# Variants of a minibinder against a Fictibacillus DivIVA family protein

The target was a DivIVA family protein from Fictibacillus.

Target sequence: MKYFTVEEANQLIPVISKELEELQALQRSFAQFYDELERVKKSDNPPDDHFFQLESNLDLMEHEAQARIQAIHSLGVELKDIYDGLVDFPAIIDDEEVLLTWRQGEPTVVYYYPSHEYEAKSRALWN

Starting binder sequence: MSEERIQRFIDFAARRLRRMKAKDPEITEETMFSLGWFYAGVFFLPDISEPSLKELDETVRRVLEKVAE

Folding the sequences together gives this model.
């Protein structure tokens, strides 16, 4: 496992931010194609070409999402909430394992919490 | 959030992940977990009343359990 300094994490923000934006665009497109696929399934006598094209597009979007997720993971970064853009960087502060937390839209990492307290800290950020 | 909506999500995401795993047997659990979150955004976040982060984490873990069955 890689441990980041705040400076190292901040240097990755532009790259991670771009990948998050692409993943979020994929989420929106996937939702549109999936809604259409469900509509076609329920129609009388759906055209086979249309159904096949929708499934092929969903498969391509999933393949791209997988590749972008793997690229983020290869940096040693933890990706949880793609829609709201929450990213954690493993770090050590005062000999304790912590997670540096970056929220999309912030220019730098602002917060951290001990790794075992992630859920409590995350609730505070959502409220 | 109703258990019916949660179960529909689990069925949806597990079905998509099984399809991907069949095409790429080397996909890791880490990647599948993040894809579970990707699907959660597809399914829940058009709705203003989104589940809490803790509820989503638990639900994505249930998706992976179903995939492993």
């Amino acid at each position: 496992m890689k441990y980041f300094t705040v400076e190292e994490a901040n240097q990755l923000i532009p790259v991670i931010s771009k990948e998050l934006e692409e993943l979020q665009a994929l989420q929106r497109s996937f939702a549109q194609f999936y809604d259409e696929l469900e509509r076609v399934k329920k129609s009388d006598n759906p055209p086979d070409d249309h159904f096949f094209q929708l499934e092929s597009n969903l498969d391509l979007m999933e393949h791209e999402a997988q590749a972008r997720i793997q690229a983020i993971h290869s940096l040693g970064v933890e990706l949880k909430d793609i829609y709201d853009g929450l990213v954690d960087f493993p770090a050590i502060i005062d000999d304790e394992e912590v997670l540096l937390t970056w929220r999309q839209g912030e220019p730098t990492v602002v917060y951290y919490y001990p790794s075992h307290e992630y859920e409590a800290k995350s609730r505070a950020l959502w409220n | 959030m109703s258990e019916e909506r949660i179960q529909r999500f689990i069925d949806f995401a597990a079905r998509r992940l099984r399809r991907m795993k069949a095409k790429d047997p080397e996909i890791t659990e880490e990647t599948m977990f993040s894809l579970g979150w990707f699907y959660a955004g597809v399914f829940f976040l058009p709705d203003i009343s989104e589940p809490s982060l803790k509820e989503l984490d638990e639900t994505v873990r249930r998706v992976l359990e179903k995939v492993a069955e």

All structures and shifts in binding were computed rather than measured, reflecting how a structure prediction model rated each mutant's interface.

## Leu35Asp

Leu35, on the binder's second helix, lay against Ala65, Gln66 and Ile69 of the target. With aspartate there, predicted binding was far weaker, and the starting design remained the current lead. The mutant could not be placed reliably on the target, probably because burying a carboxylate on this largely nonpolar patch was too costly.

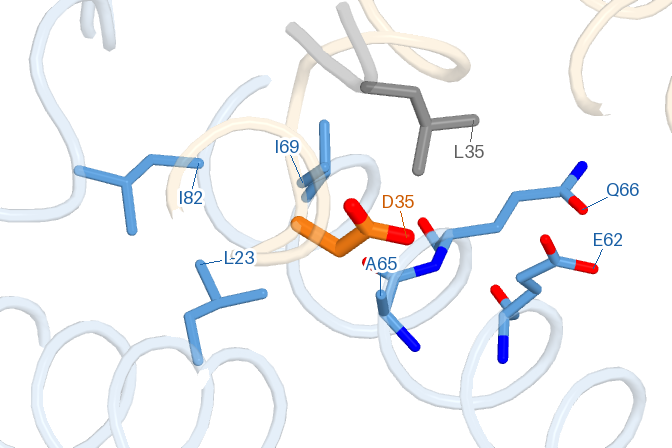
Leu35Asp laid onto the earlier design's pose, with the old side chain in gray, the new one in orange and target residues, including Ala65, Gln66 and Ile69, in blue. Only one of the repeated predictions is pictured each time, with dashes for its possible hydrogen bonds; the text counts only contacts that most of the models share.

## Tyr39Leu + Val42Ile

The binder's Tyr39 touched target Phe30 and hydrogen-bonded to Glu62, while its Val42 met target Gln27, Phe30 and Ala31. The double mutant ranked about level with the current lead and was not kept. Leu39 held on to Phe30 but lost Glu62, and Ile42 additionally reached target Tyr34. Either the hydrogen bond mattered little or gains elsewhere offset its loss.

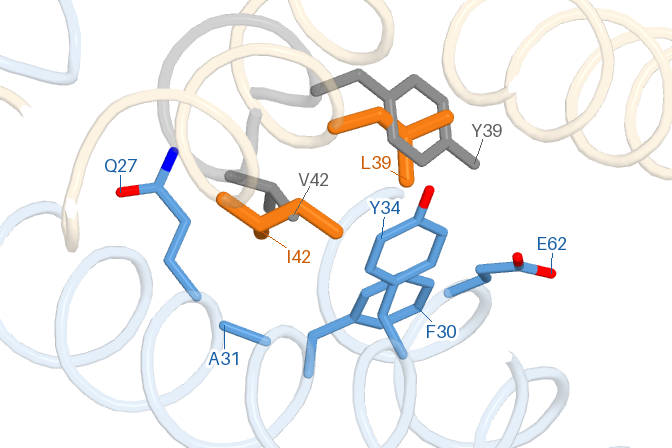
Tyr39Leu + Val42Ile beside target Gln27, Phe30, Ala31, Tyr34 and Glu62.

## Leu35Met + Lys54Leu

These changes replaced Leu35, which rested on target Ala65, Gln66 and Ile69, and Lys54, a third-helix residue without a steady partner. Predicted binding was essentially unchanged, and neither was carried forward. Methionine covered the same patch, and Leu54 found no lasting contact. Position 35 apparently accepted another nonpolar side chain of similar size.

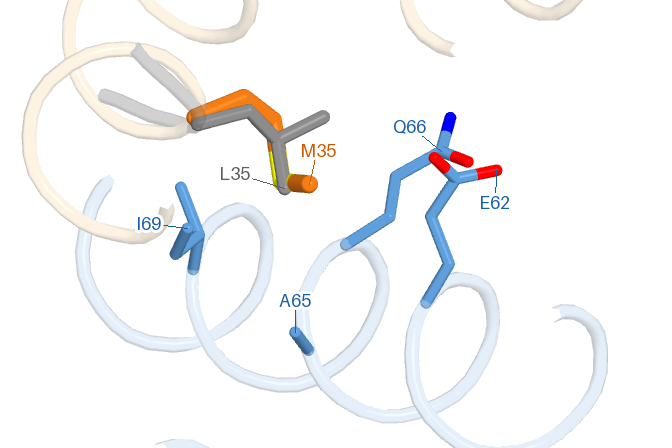
Leu35Met with target Glu62, Ala65, Gln66 and Ile69.

## Phe38Val

From the second helix, Phe38 reached in among target Leu26, Gln27, Phe30 and Ala65, with its backbone hydrogen-bonded to Gln27. The valine mutant underperformed the current lead in silico and was dropped. Val38 touched only Gln27, and the hydrogen bond was gone. A short, branched side chain probably could not fill the space the ring had occupied.

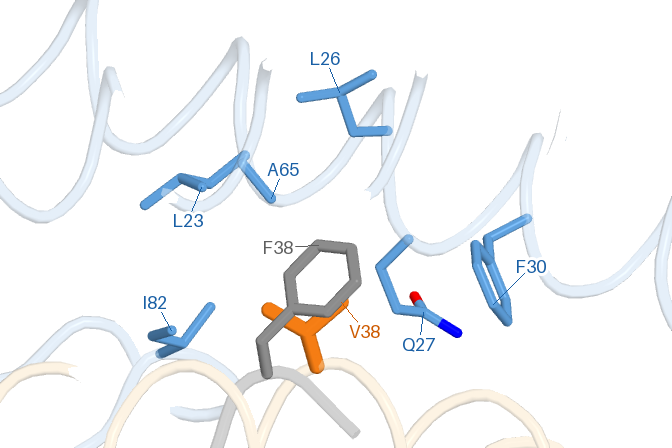
Phe38Val among target Leu23, Leu26, Gln27, Phe30, Ala65 and Ile82.

## Arg16Lys + Glu30Ser

Arg16, on the binder's first helix, formed salt bridges with target Glu55, Asp59 and Glu62 and leaned on Leu58. Binder Glu30, on the second helix, touched target His73. This mutant ranked lower, leaving the current lead in place. Lys16 bridged only to Glu62, Ser30 hardly reached His73, and binder Tyr39 lost its hydrogen bond. Lysine may have spanned the acidic cluster less well than arginine's broad guanidinium group, although either change could have contributed.

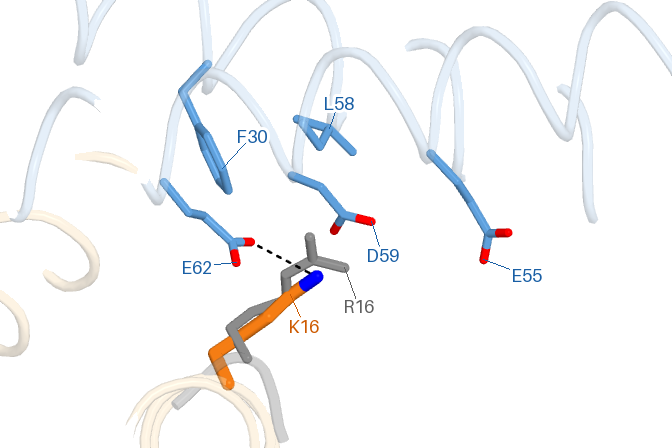
Arg16Lys facing target Glu55, Leu58, Asp59 and Glu62.

## Arg16Met

Here Arg16, the partner of target Glu55, Asp59 and Glu62, was changed alone. Predicted binding was weaker, so arginine stayed. Met16 only grazed Glu62, and binder Phe12 lost its contact with target Phe30. Methionine is long but uncharged, which suggested that this acidic site rewarded the positive charge.

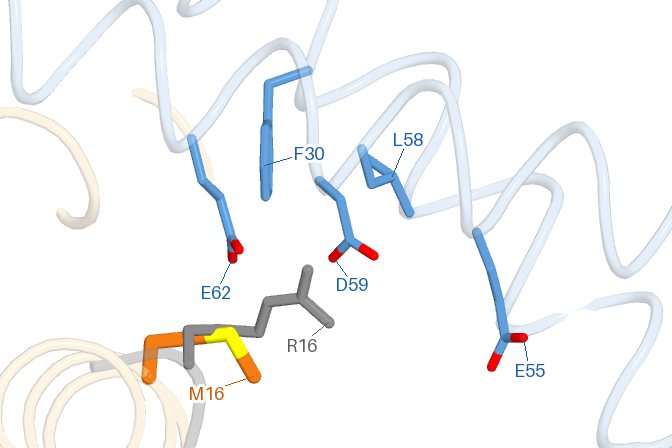
Arg16Met with target Phe30, Glu55, Leu58, Asp59 and Glu62.

## Leu35Asn + Glu50Tyr

Leu35 sat on target Ala65, Gln66 and Ile69, whereas Glu50, in the loop before the binder's third helix, had no steady contact. Changing both gave a mutant that ranked far lower and was discarded. The binder shifted, Asn35 retained only Ile69, and binder Phe38 lost target Phe30, although Tyr50 gained a hydrogen bond to target Tyr83. Given the aspartate result, a polar group at position 35 was the likelier cause.

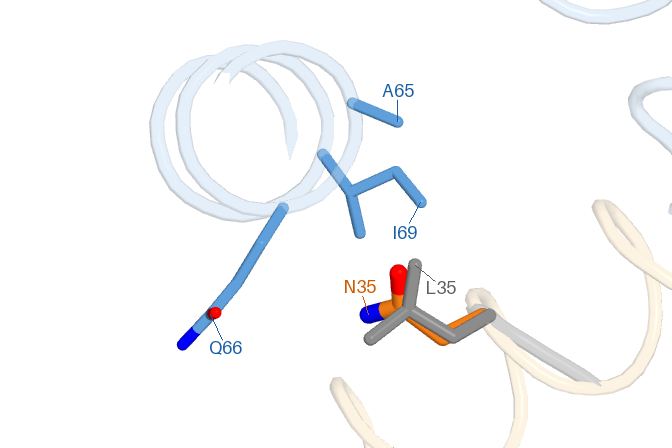
Leu35Asn next to target Ala65, Gln66 and Ile69.

## Trp37Leu

Trp37, on the second helix, lay against target Lys80 and Asp81. The leucine mutant outperformed the starting design in silico and became the current lead. Leu37 contacted target Leu79, Lys80 and Ile82, and on the binder's third helix Leu53 gained target Leu86 while Leu56 gained target Asp81. The smaller side chain probably fitted better against the nonpolar residues of this strand and loop, letting the third helix settle alongside.

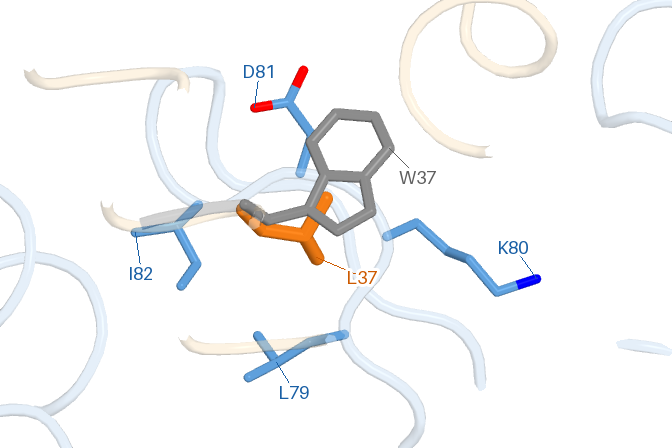
Trp37Leu against target Leu79, Lys80, Asp81 and Ile82.

## Phe38Tyr + Val42Trp

In the current lead, Phe38 was surrounded by target Leu23, Leu26, Gln27, Phe30 and Ala65, and binder Val42 met target Gln27, Phe30 and Ala31. Enlarging both left predicted binding about the same, and the pair was not adopted. Tyr38 lost Leu23 but hydrogen-bonded to the backbone of Leu26, while Trp42 traded Gln27 for target Tyr34. Keeping a ring at 38 seemed to preserve the fit, and position 42 appeared to have room for bulk.

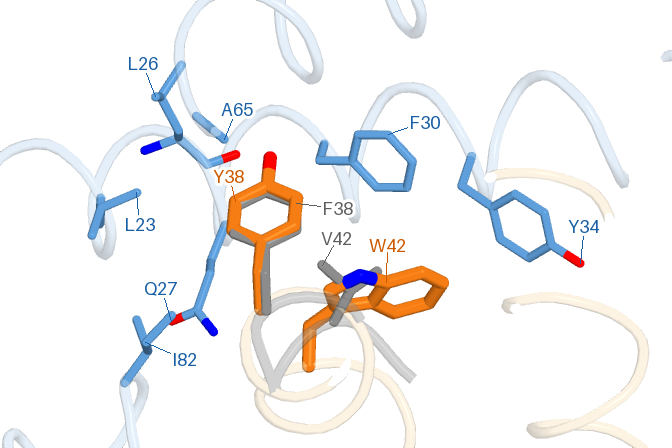
Phe38Tyr + Val42Trp with target residues including Leu26, Gln27, Phe30 and Tyr34.

## Phe38Val + Lys54Tyr

This mutant altered Phe38, in the target pocket around Leu26 and Phe30, and binder Lys54, which just brushed target Tyr118. It underperformed the current lead by a wide margin in silico and was rejected. The binder moved on the target, Val38 kept only Phe30 and the backbone hydrogen bond to target Gln27, and Tyr54 had no stable partner. Since valine alone had already been costly, losing the ring was the more plausible explanation.

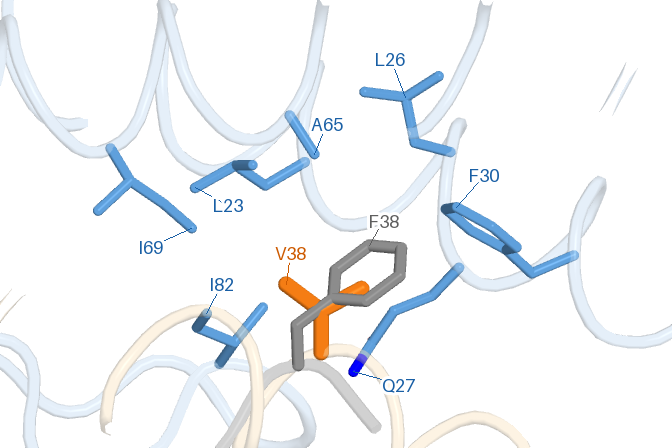
Phe38Val amid target residues including Leu23, Leu26, Gln27, Phe30 and Ala65.

## Glu30Arg

The binder's Glu30 rested against target His73. Reversing its charge made no appreciable difference to the ranking, and glutamate was retained. Arg30 still touched His73 and added a hydrogen bond to the backbone of target Val77, while binder Thr31 lost target Gln70. The sign of the charge seemed unimportant here.

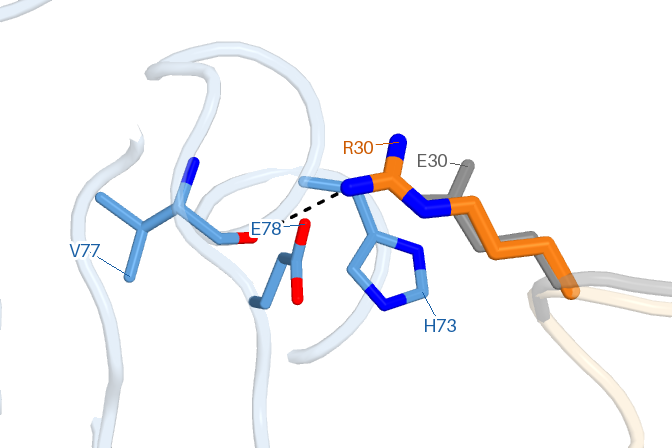
Glu30Arg near target His73, Val77 and Glu78.

## Leu37Glu

The binder's Leu37 was in contact with target Leu79, Lys80 and Ile82. Glutamate made predicted binding weaker, so leucine stayed. Glu37 gave up those contacts and sat close to the negatively charged target Asp81, and binder Leu53 came away from target Leu86. Charge repulsion and lost nonpolar packing probably both played a part.

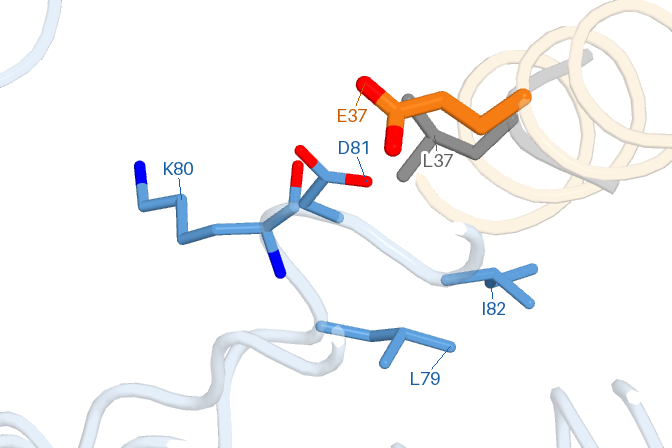
Leu37Glu beside target Leu79, Lys80, Asp81 and Ile82.

## Leu45Phe + Glu50Trp

Both changes fell in the loop between the binder's second and third helices, where Leu45 touched target Arg28 and Tyr83, and Glu50 lay near the like charge of target Asp84. The mutant ranked higher and became the current lead, with Trp37Leu still in place. Phe45 contacted only Tyr83, Trp50 had no consistent partner, and binder Leu53 gained target Asp81. The new contacts did not readily explain the gain. Relief of repulsion or an aromatic pairing with Tyr83 may have helped, but neither change was tested alone.

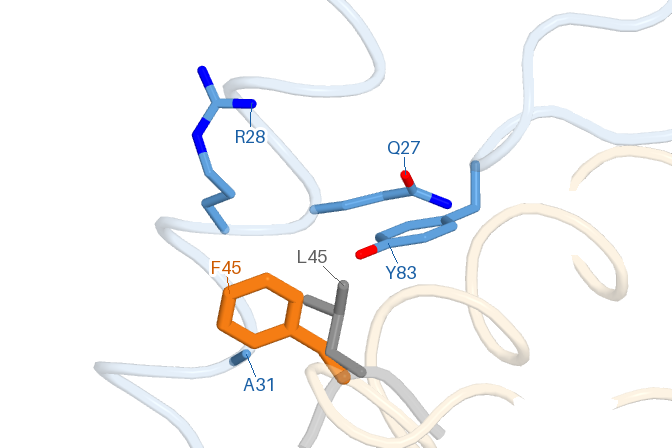
Leu45Phe with target Gln27, Arg28, Ala31 and Tyr83.

## Arg19Tyr

Arg19, a helical turn beyond Arg16 on the binder, made salt bridges to target Glu55 and Asp59. The tyrosine mutant roughly matched the current lead in silico and was not taken forward. Tyr19 made only glancing contact with Asp59, and binder Lys23 lost its own bridge to that residue. These pairings seemed dispensable, perhaps because Arg16 still engaged the acidic cluster.

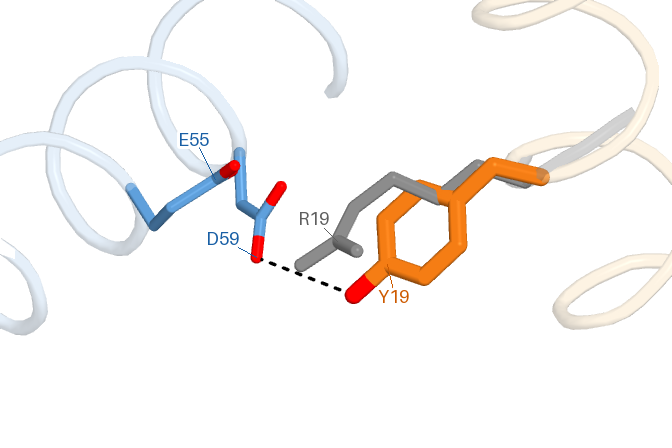
Arg19Tyr opposite target Glu55 and Asp59.

## Phe12Trp + Lys54Glu

On the first helix, Phe12 lay against target Phe30 and Tyr34, while binder Lys54 now touched target Tyr118. Predicted binding hardly moved, and the current lead stood. Trp12 kept the same aromatic neighbours and added a hydrogen bond to Tyr34, and Glu54 still met Tyr118. Position 12 apparently tolerated a larger ring, and the contact at 54 did not seem to depend on charge.

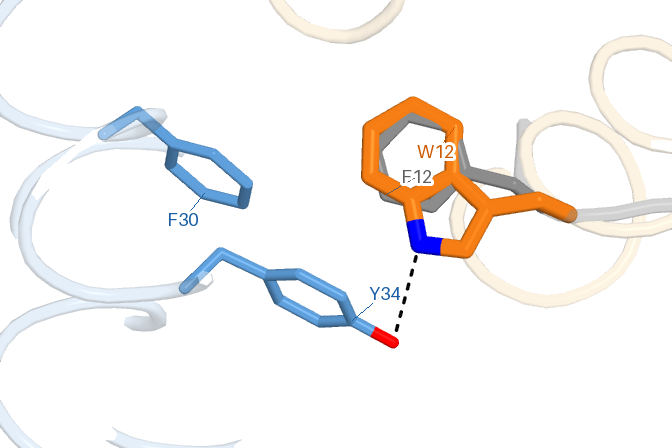
Phe12Trp against target Phe30 and Tyr34.

## Met20His

Met20, late in the binder's first helix, touched target Glu62 and Gln66. With histidine, the mutant ranked about the same and was set aside. His20 stayed against Glu62 and hydrogen-bonded to Gln66. Nearby, binder Arg16 lost its bridges to target Glu55 and Asp59, and binder Arg19 switched from Glu55 to Glu62. Having positive charge over this patch may have mattered more than the exact pairings.

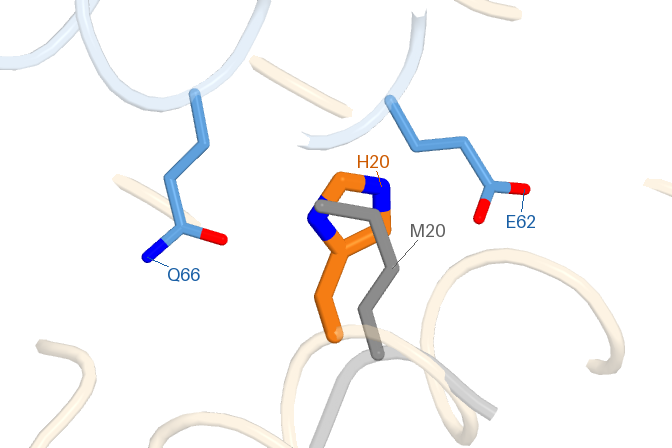
Met20His with target Glu62 and Gln66.

## Ile48Met + Leu53Val

The binder's loop residue Ile48 touched target Tyr83, and its Leu53 met target Asp81, Leu86 and Glu119. The double mutant performed on a par with the current lead in silico and did not replace it. Met48 scarcely reached Tyr83, and Val53 kept only Glu119, so the lost contacts probably contributed little.

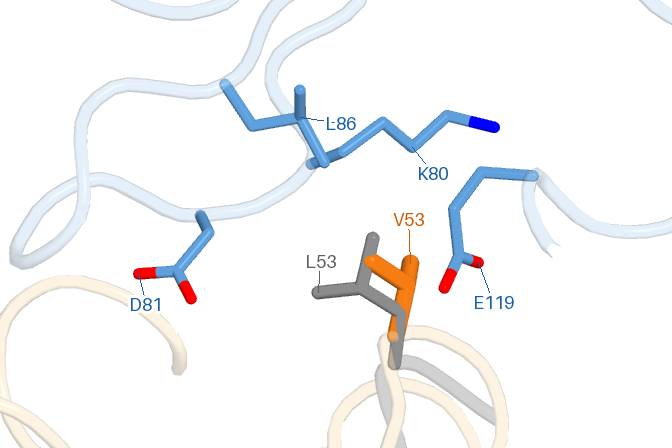
Leu53Val near target Lys80, Asp81, Leu86 and Glu119.

## The final design

The best design overall carried Trp37Leu + Leu45Phe + Glu50Trp. It ranked far higher than the start, and its interface was predicted with confidence.

Final binder sequence: MSEERIQRFIDFAARRLRRMKAKDPEITEETMFSLGLFYAGVFFFPDISWPSLKELDETVRRVLEKVAE

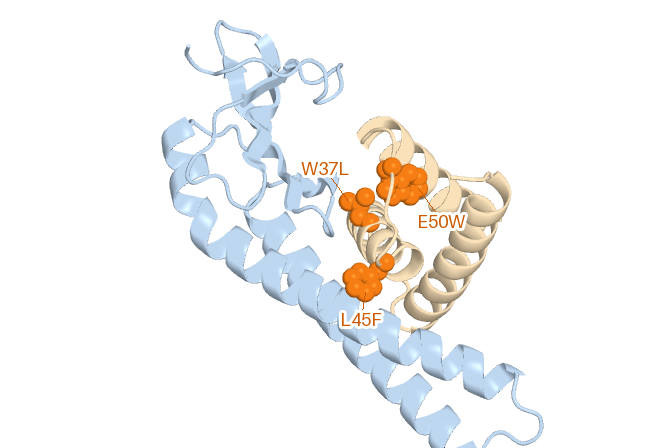
The whole final complex, with the target in pale blue, the binder in pale orange and the side chains that differ from the start as orange spheres.

## What the target wanted from a binder

The predictions favored a nonpolar face on the binder's second helix. That meant leucine or methionine at 35 against target Ala65 and Ile69, leucine at 37 against target Leu79 and Ile82, and an aromatic ring at 38 in the pocket around target Leu26 and Phe30. On the first helix they favored arginine at 16, facing target Glu55, Asp59 and Glu62. In the binder's loop, Phe45 and Trp50 were favored as a pair.

Binder positions 12, 19, 20, 30, 39, 42, 48, 53 and 54 each accepted at least one substitution, often tested alongside another, and an extra hydrogen bond was no guarantee of a higher rank. The predictions argued against a short polar or charged residue at 35, tryptophan or an acid at 37, a small side chain at 38 and removal of the positive charge at 16.